# Fitting an antibody to a DUF86 protein

One helical aspartate stood out in this site, hydrogen-bonded to a run of residues in the antibody's CDR-H2 loop. It belonged to the target, a DUF86 domain-containing protein from Nocardia salmonicida. All structures and outcomes below came from computed predictions of the interface, not from measurements.

Target: MSRREELYLADIVTAHYRIASYLENLTFADFQKDELRQDGVIRQLSIIGEAASSLTPATRDAQPEVPRKLVRGMRNMLVHQYFDADLIIVFNAATKSVPGLADRILAILAERDRTRPSAYSLRSPHR

Starting Fv: VH: EVQLVESGGGLVQPGRSLRLSCAASGFNFKFYPMHWVRQAPGKGLEWVSGIFSSGFFKDYADSVKGRFTISRDNAKNSLYLQMNSLRAEDTALYYCAKDNFSLNLPIFVIDYWGQGTLVTVSS VL: DIQMTQSPSSLSASVGDRVTITCRASQSIGRNLNWFQHKPGKAPKLLIYGASNLESGVPSRFSGSGSGTDFTLTISSLQPEDFATYYCQQVRLLYRTTFGQGTKLEIK

Predicted complex (target, then binder):
């Protein structure tokens, strides 16, 4: 896995926490009334979709837990600026789907840290 | 206001089990990693286990791996620690801790702690 | 795992003193280090995050510095309420975070 792919994975994790910040203490009813938060969340979902689409087939195939349908849906939100009817889909993706995706991405990053030959992967004895 | 309330501690004999709970409120629980951190009498803080947003990714300190299981129920805003095969060295005050992610750095940060629940393992 | 070693293990100082506590990581962690204050009977409290960023509500007499493997927490003018044990925490590896062994600060 290349350094560029690591940056794409890190972008997904960052986007998850930006969404968490944008939706802090918001109900769906609150979200429907807040166009700034709507635009922010849609932007982050688009970043997630773009970053995931930029991964090599080898990386995607090694991590089948990253669902391709979800990634394509998030990428397609790049053109979703005008459809208020889709806000429940946006809100559900952000609150129900992204946390699971972010967990799986963190697992990829953590496994790479464990298998690196560098000092950053060394385990410390403690008995 | 962020609140973390631990429960389920008590006095148990070695080899027995306990289940700790942590009730979370004041934040959108399902977005944030959570941790258990313990402090044995007269000792420092020791990270026990962590679990990420959906519960898919979790890990444990070597001293408890295979005996303890962390889990979460995002519908109930609750974090759990199942502690099996308890040993005297597991005696500690167990804290529930909320993680956060500082967007500008980026870095993970434990920003809120509960008051802890005491587990005593003795004959 | 990354080991965190604090120095000194304990320290006595007078009100008004400048106090310095150090933390060393067994390998480079960039600026992925947080500092906590822990008083008996209380929950731990975040003081400094990302090596040098002061948490909201923490007095400005607290400051942090360092990167890589060597980090410092400084209290510029010690107050009676600063009696506590101080911990550094590394967070470079996302999970499997580790704490230093603590520095107990006693006020004479």

Numbering is sequential along each chain. Antibody residues are marked heavy-chain or light-chain, and unmarked residues are the target's. Each mutant was compared with the working design, meaning the best so far.

## 1. Heavy-chain S54R

Heavy-chain S54R versus the working design, in predicted binding: a large advantage to the working design. This CDR-H2 serine had hydrogen-bonded to the target's aspartate, D103, through both backbone and side chain. Arginine might seem a natural partner for an acid, but the mutant could not be placed reliably, perhaps because the long side chain lacked room.

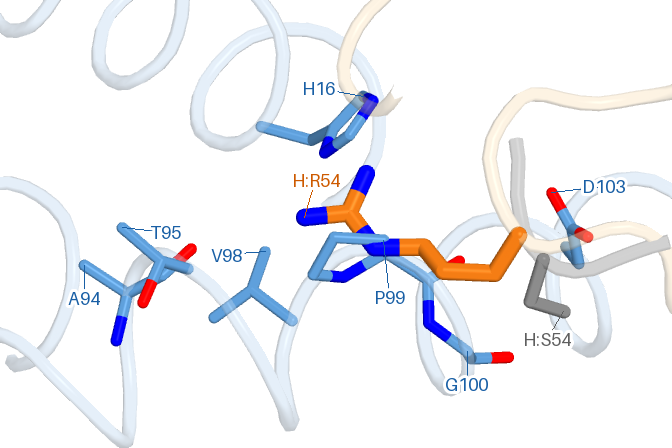
Heavy-chain S54R overlaid on the earlier pose near P99, G100 and D103, with the old side chain gray, the new one orange and target residues blue. These views use one predicted model apiece and draw its polar contacts as dashes; the text counts only contacts that most of the models share.

## 2. Heavy-chain F52N

For the heavy-chain F52N mutant, predicted binding deteriorated sharply. The CDR-H2 phenylalanine had rested on L106, whereas asparagine only grazed H16, P99 and D103. The pose shifted, and heavy-chain F31 lost its hold on H16. The hydrophobic ring probably helped seat the neighboring loop as well as its own.

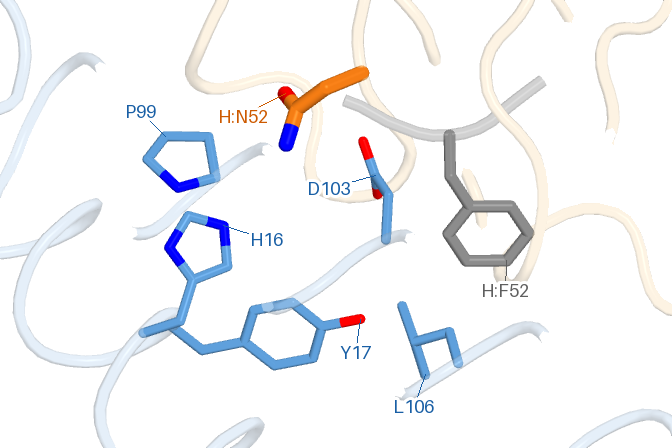
Heavy-chain F52N with H16, P99, D103 and L106.

## 3. Heavy-chain F31Q

The computed effect of heavy-chain F31Q on binding was severely detrimental. In CDR-H1, the phenylalanine had nestled among H16, I19, A20, T95 and P99. No trustworthy pose emerged with glutamine, whose flexible, polar side chain presumably suited this largely nonpolar patch poorly.

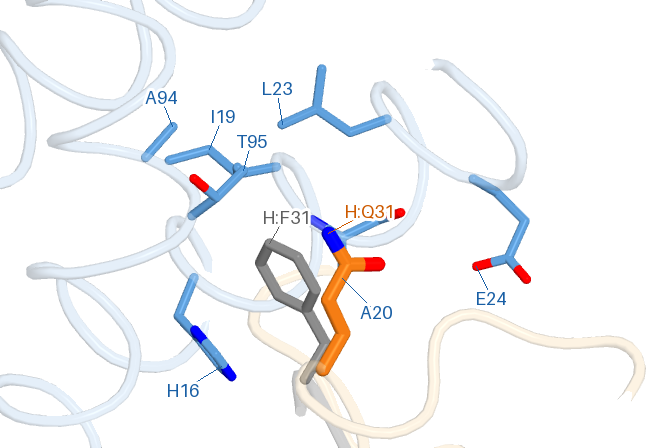
Heavy-chain F31Q overlaid on the earlier pose beside H16, I19, A20 and T95.

## 4. Light-chain R31S+L94Y

As for light-chain R31S+L94Y, the antibody ended up with better predicted binding, and this became the working design. In CDR-L3, leucine had touched L106, while the larger tyrosine lay against L109 and A110. Light-chain L93 let go of D113. The CDR-L1 position had no lasting contact as arginine or serine, so tyrosine seemed the likelier contributor, though neither replacement was tested alone.

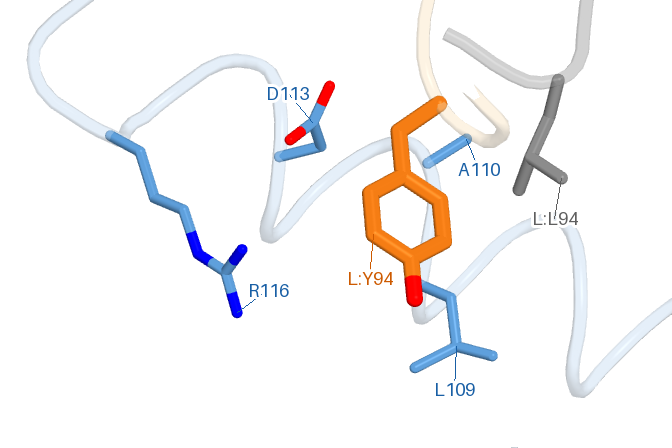
Light-chain L94Y near L109, A110 and D113, with the old binder overlaid on the new pose.

## 5. Heavy-chain F56Q

With heavy-chain F56Q in place, modelled binding stayed about level, and the replacement was not kept. Glutamine gave up the CDR-H2 ring's packing on R104 and A107. Heavy-chain F57 left A110 and picked up D103 and R104, which may have covered the loss.

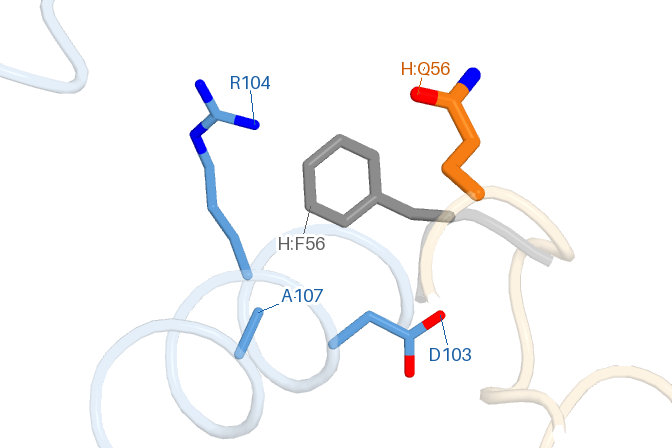
Heavy-chain F56Q with D103, R104 and A107.

## 6. Heavy-chain P106R

Heavy-chain P106R yielded a binder predicted to grip the target more firmly, and it was carried forward. The CDR-H3 proline had leaned on H126. Arginine formed a salt bridge with D11 and packed along T14, L122 and R123. Its length and positive charge plausibly let it reach an acidic spot on the helix while also touching the target's tail.

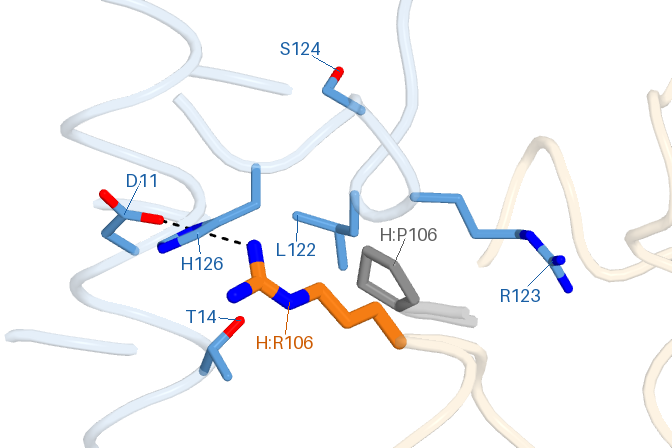
Heavy-chain P106R with D11, T14, L122, R123 and H126.

## 7. Heavy-chain F101S

Heavy-chain F101S against the working design: predicted binding favored the working design by a wide margin. This CDR-H3 ring had covered T14, Y17 and L122. The serine mutant had no dependable pose, suggesting that a small polar group could not stand in for so much packing surface.

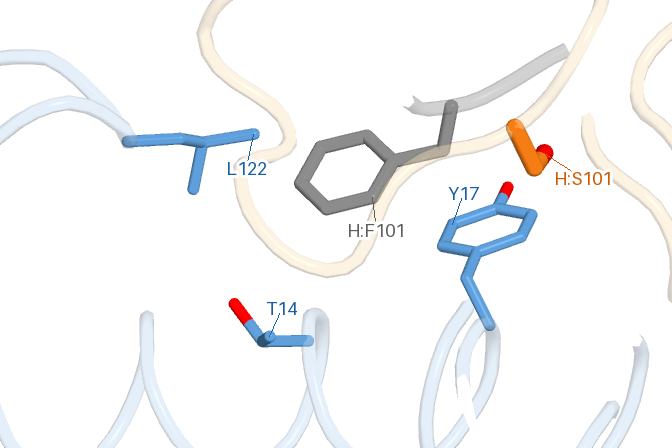
Heavy-chain F101S overlaid on the earlier pose beside T14, Y17 and L122.

## 8. Light-chain Y95I

For light-chain Y95I, binding was expected to persist roughly unchanged, so tyrosine stayed. Isoleucine lost the CDR-L3 tyrosine's packing on A110 and its hydrogen bond to D113. Gains elsewhere may have compensated: heavy-chain D59 formed a salt bridge with R114, light-chain R92 met S121, and light-chain Y94 met L109.

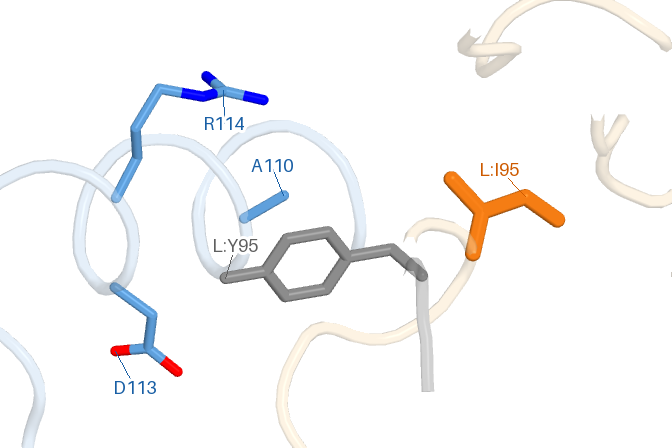
Light-chain Y95I with A110, D113 and R114.

## 9. Heavy-chain F27I+F31D

The effect of heavy-chain F27I+F31D on predicted binding was strongly detrimental. Heavy-chain F27 had only brushed E24, and isoleucine made no stable contact. Heavy-chain F31 had packed on H16, I19, A20 and T95, with a backbone hydrogen bond to H16, but aspartate retained only A20. Given the earlier glutamine result, losing this ring was probably the main cost.

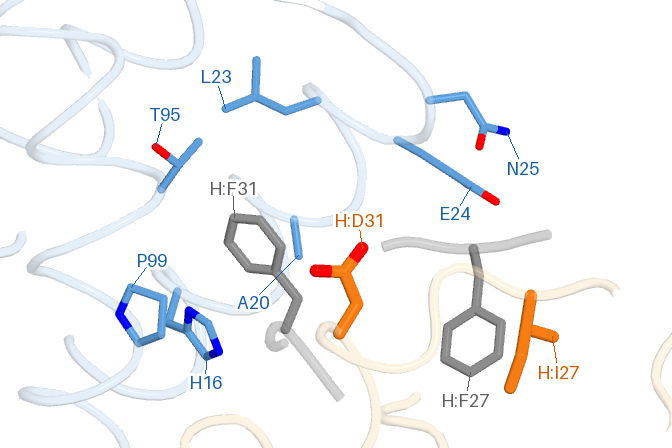
Heavy-chain F27I+F31D with H16, A20, E24 and T95.

## 10. Heavy-chain D59T+F101Y

As for heavy-chain D59T+F101Y, the antibody came out binding better in the prediction, and both replacements joined the working design. Tyrosine kept the ring against T14 and Y17, traded L122 for V13, and added a hydrogen bond to T14. Light-chain Y94 also gained hydrogen bonds to the backbone of L106 and A110.

Neither residue at heavy-chain position 59 held a steady contact in this comparison. The tyrosine hydroxyl was therefore an appealing explanation, but its contribution was not isolated.

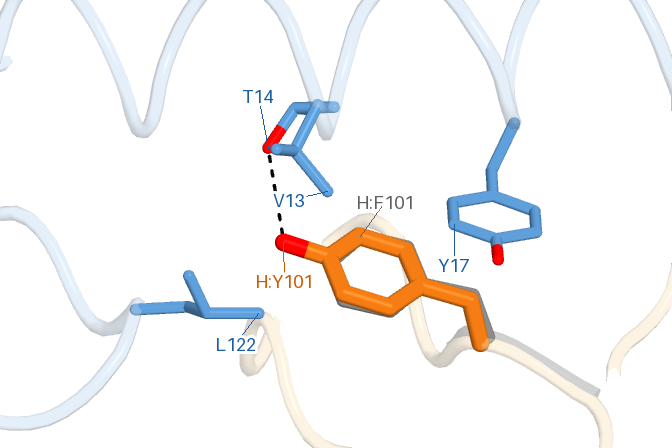
Heavy-chain F101Y with V13, T14, Y17 and L122.

## 11. Heavy-chain S54I+F57S

With heavy-chain S54I+F57S in place, computed binding fell. Isoleucine packed on P99, G100 and D103 and kept the backbone hydrogen bond, but had no hydroxyl to offer D103. Heavy-chain F57 had spanned D103, L106, A107 and A110, whereas serine there made only a backbone hydrogen bond to D103. Heavy-chain S53 also lost its bonds to H16 and D103. Either replacement could have been responsible.

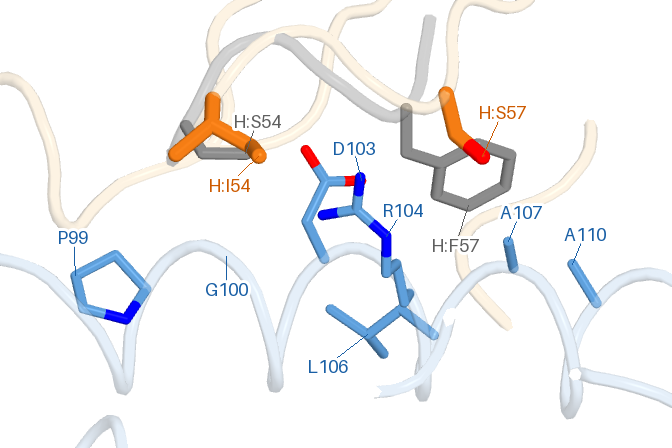
Heavy-chain S54I+F57S with P99, G100, D103, L106 and A107.

## 12. Heavy-chain L103T + light-chain Y95M

Heavy-chain L103T + light-chain Y95M gave a binder expected to hold the target less firmly. In CDR-H3, threonine kept leucine's contacts with Y17 and R18 and added T14, but heavy-chain R106 lost its packing on T14, L122 and R123. Methionine dropped the tyrosine's contacts with A110, D113 and R114. Since isoleucine had been tolerated there in an earlier design, a disturbed CDR-H3 was a plausible, unproven cause.

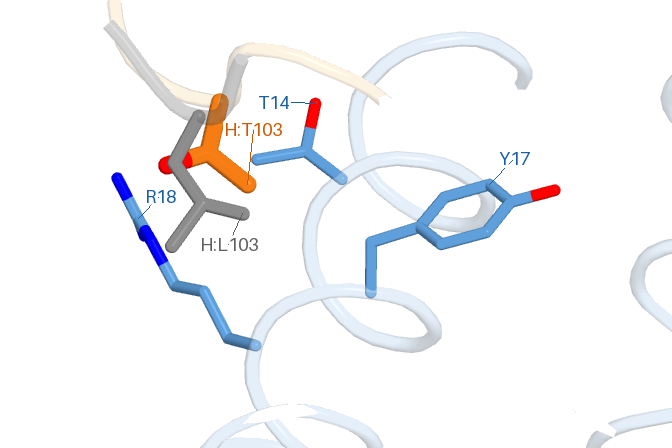
Heavy-chain L103T with T14, Y17 and R18.

## 13. Heavy-chain L103Y+R106K

Heavy-chain L103Y+R106K versus the working design: about a tie in predicted binding, so neither was adopted. Tyrosine lay against Y17 and R18 as leucine had. Lysine kept arginine's charge but merely skimmed D11 and T14, and heavy-chain Y101 lost its hydrogen bond to T14. These thinner contacts did not explain the tie, which cautioned against treating that bond or the D11 salt bridge as essential.

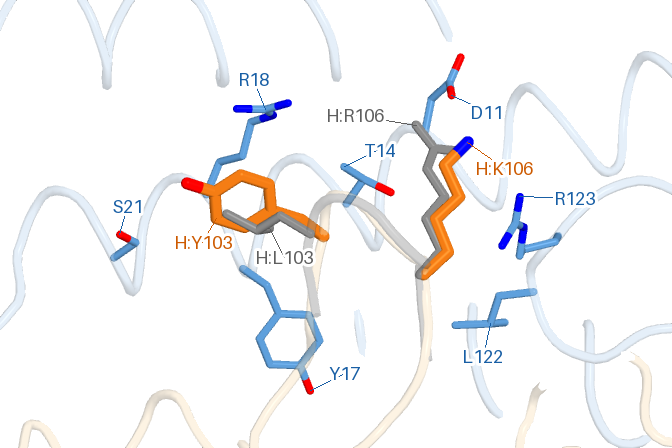
Heavy-chain L103Y+R106K with D11, T14, Y17 and R18.

## 14. Heavy-chain G26H+F52K

For heavy-chain G26H+F52K, modelled binding deteriorated greatly. The glycine had hardly reached E24 and N25, and histidine found no steady partner. Lysine kept the phenylalanine's contact with D103 but lost L106, while hydrogen bonds to H16 and T14 disappeared elsewhere. As with asparagine, the likely problem was removing a hydrophobic support, even with an acid nearby to attract lysine.

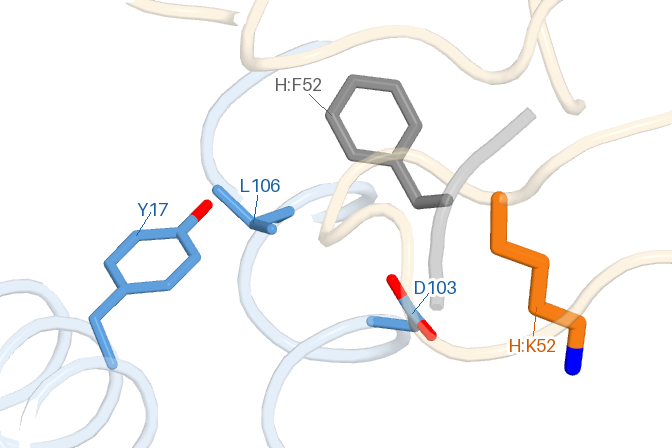
Heavy-chain F52K with Y17, D103 and L106.

## 15. Heavy-chain Y101V + light-chain R92Q

The predicted effect of heavy-chain Y101V + light-chain R92Q on binding was very unfavorable. Valine still touched Y17 but lost the tyrosine's hold on V13 and T14. In CDR-L3, arginine had formed a salt bridge with D113, hydrogen-bonded to the A119 backbone and rested on S121, whereas neutral glutamine scarcely met D113. Both sites lost contacts, so the blame could not be divided.

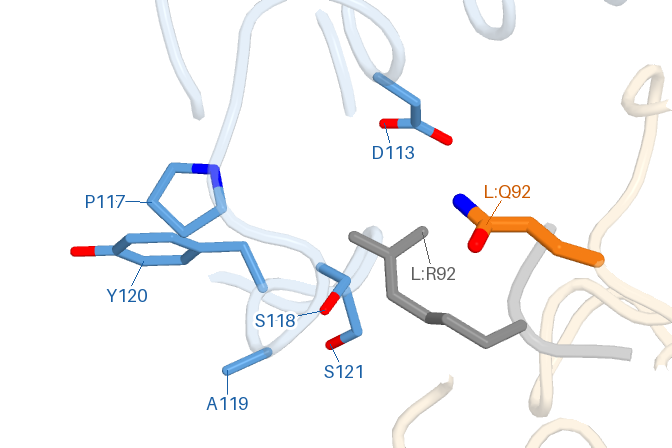
Light-chain R92Q with D113, A119 and S121.

## 16. Heavy-chain S54T

As for heavy-chain S54T, the antibody was predicted to bind about as well as before, and serine stayed. Threonine preserved the backbone and side-chain hydrogen bonds to D103 and added packing on P99 and G100, without evident benefit. Alongside the arginine and isoleucine mutants, this suggested a preference for a small side chain bearing a hydroxyl.

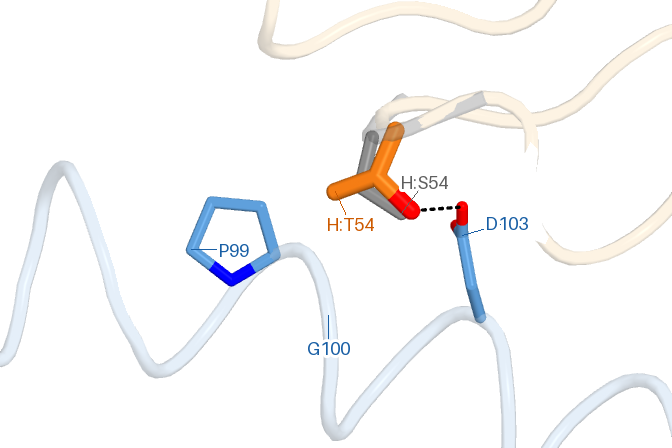
Heavy-chain S54T with P99, G100 and D103.

## What the predictions favored

The best design was mutant 10, whose predicted binding was far better than that of the starting Fv. It carried light-chain R31S+L94Y and heavy-chain D59T+F101Y+P106R.

Final Fv: VH: EVQLVESGGGLVQPGRSLRLSCAASGFNFKFYPMHWVRQAPGKGLEWVSGIFSSGFFKTYADSVKGRFTISRDNAKNSLYLQMNSLRAEDTALYYCAKDNYSLNLRIFVIDYWGQGTLVTVSS VL: DIQMTQSPSSLSASVGDRVTITCRASQSIGSNLNWFQHKPGKAPKLLIYGASNLESGVPSRFSGSGSGTDFTLTISSLQPEDFATYYCQQVRLYYRTTFGQGTKLEIK

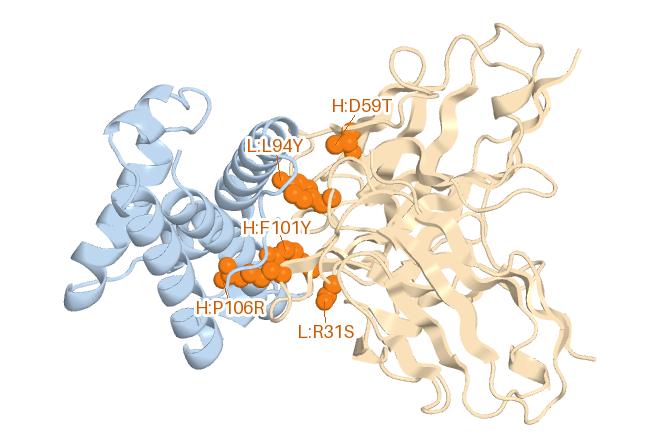
The final complex, with the target pale blue, the binder pale orange and side chains that differ from the start as orange spheres.

The predictions favored aromatic anchors: heavy-chain F31 among H16, I19 and A20, heavy-chain F52 on L106, and a ring at heavy-chain position 101 over T14 and Y17. Around D103, they favored hydrogen bonds from CDR-H2, with serine or threonine at heavy-chain position 54.

Arginine at heavy-chain position 106, facing D11, was the only gain shown by a lone replacement, and lysine was tolerated there alongside heavy-chain L103Y. Light-chain Y94 and heavy-chain Y101 each arrived in a favorable pair. Heavy-chain F57 and light-chain R92 looked worth keeping, also on paired evidence, while heavy-chain F56 and light-chain Y95 were more forgiving.

By these predictions, the things to avoid were swapping the anchor rings for small, polar or charged side chains, and putting a long basic residue beside D103 on the strength of charge alone.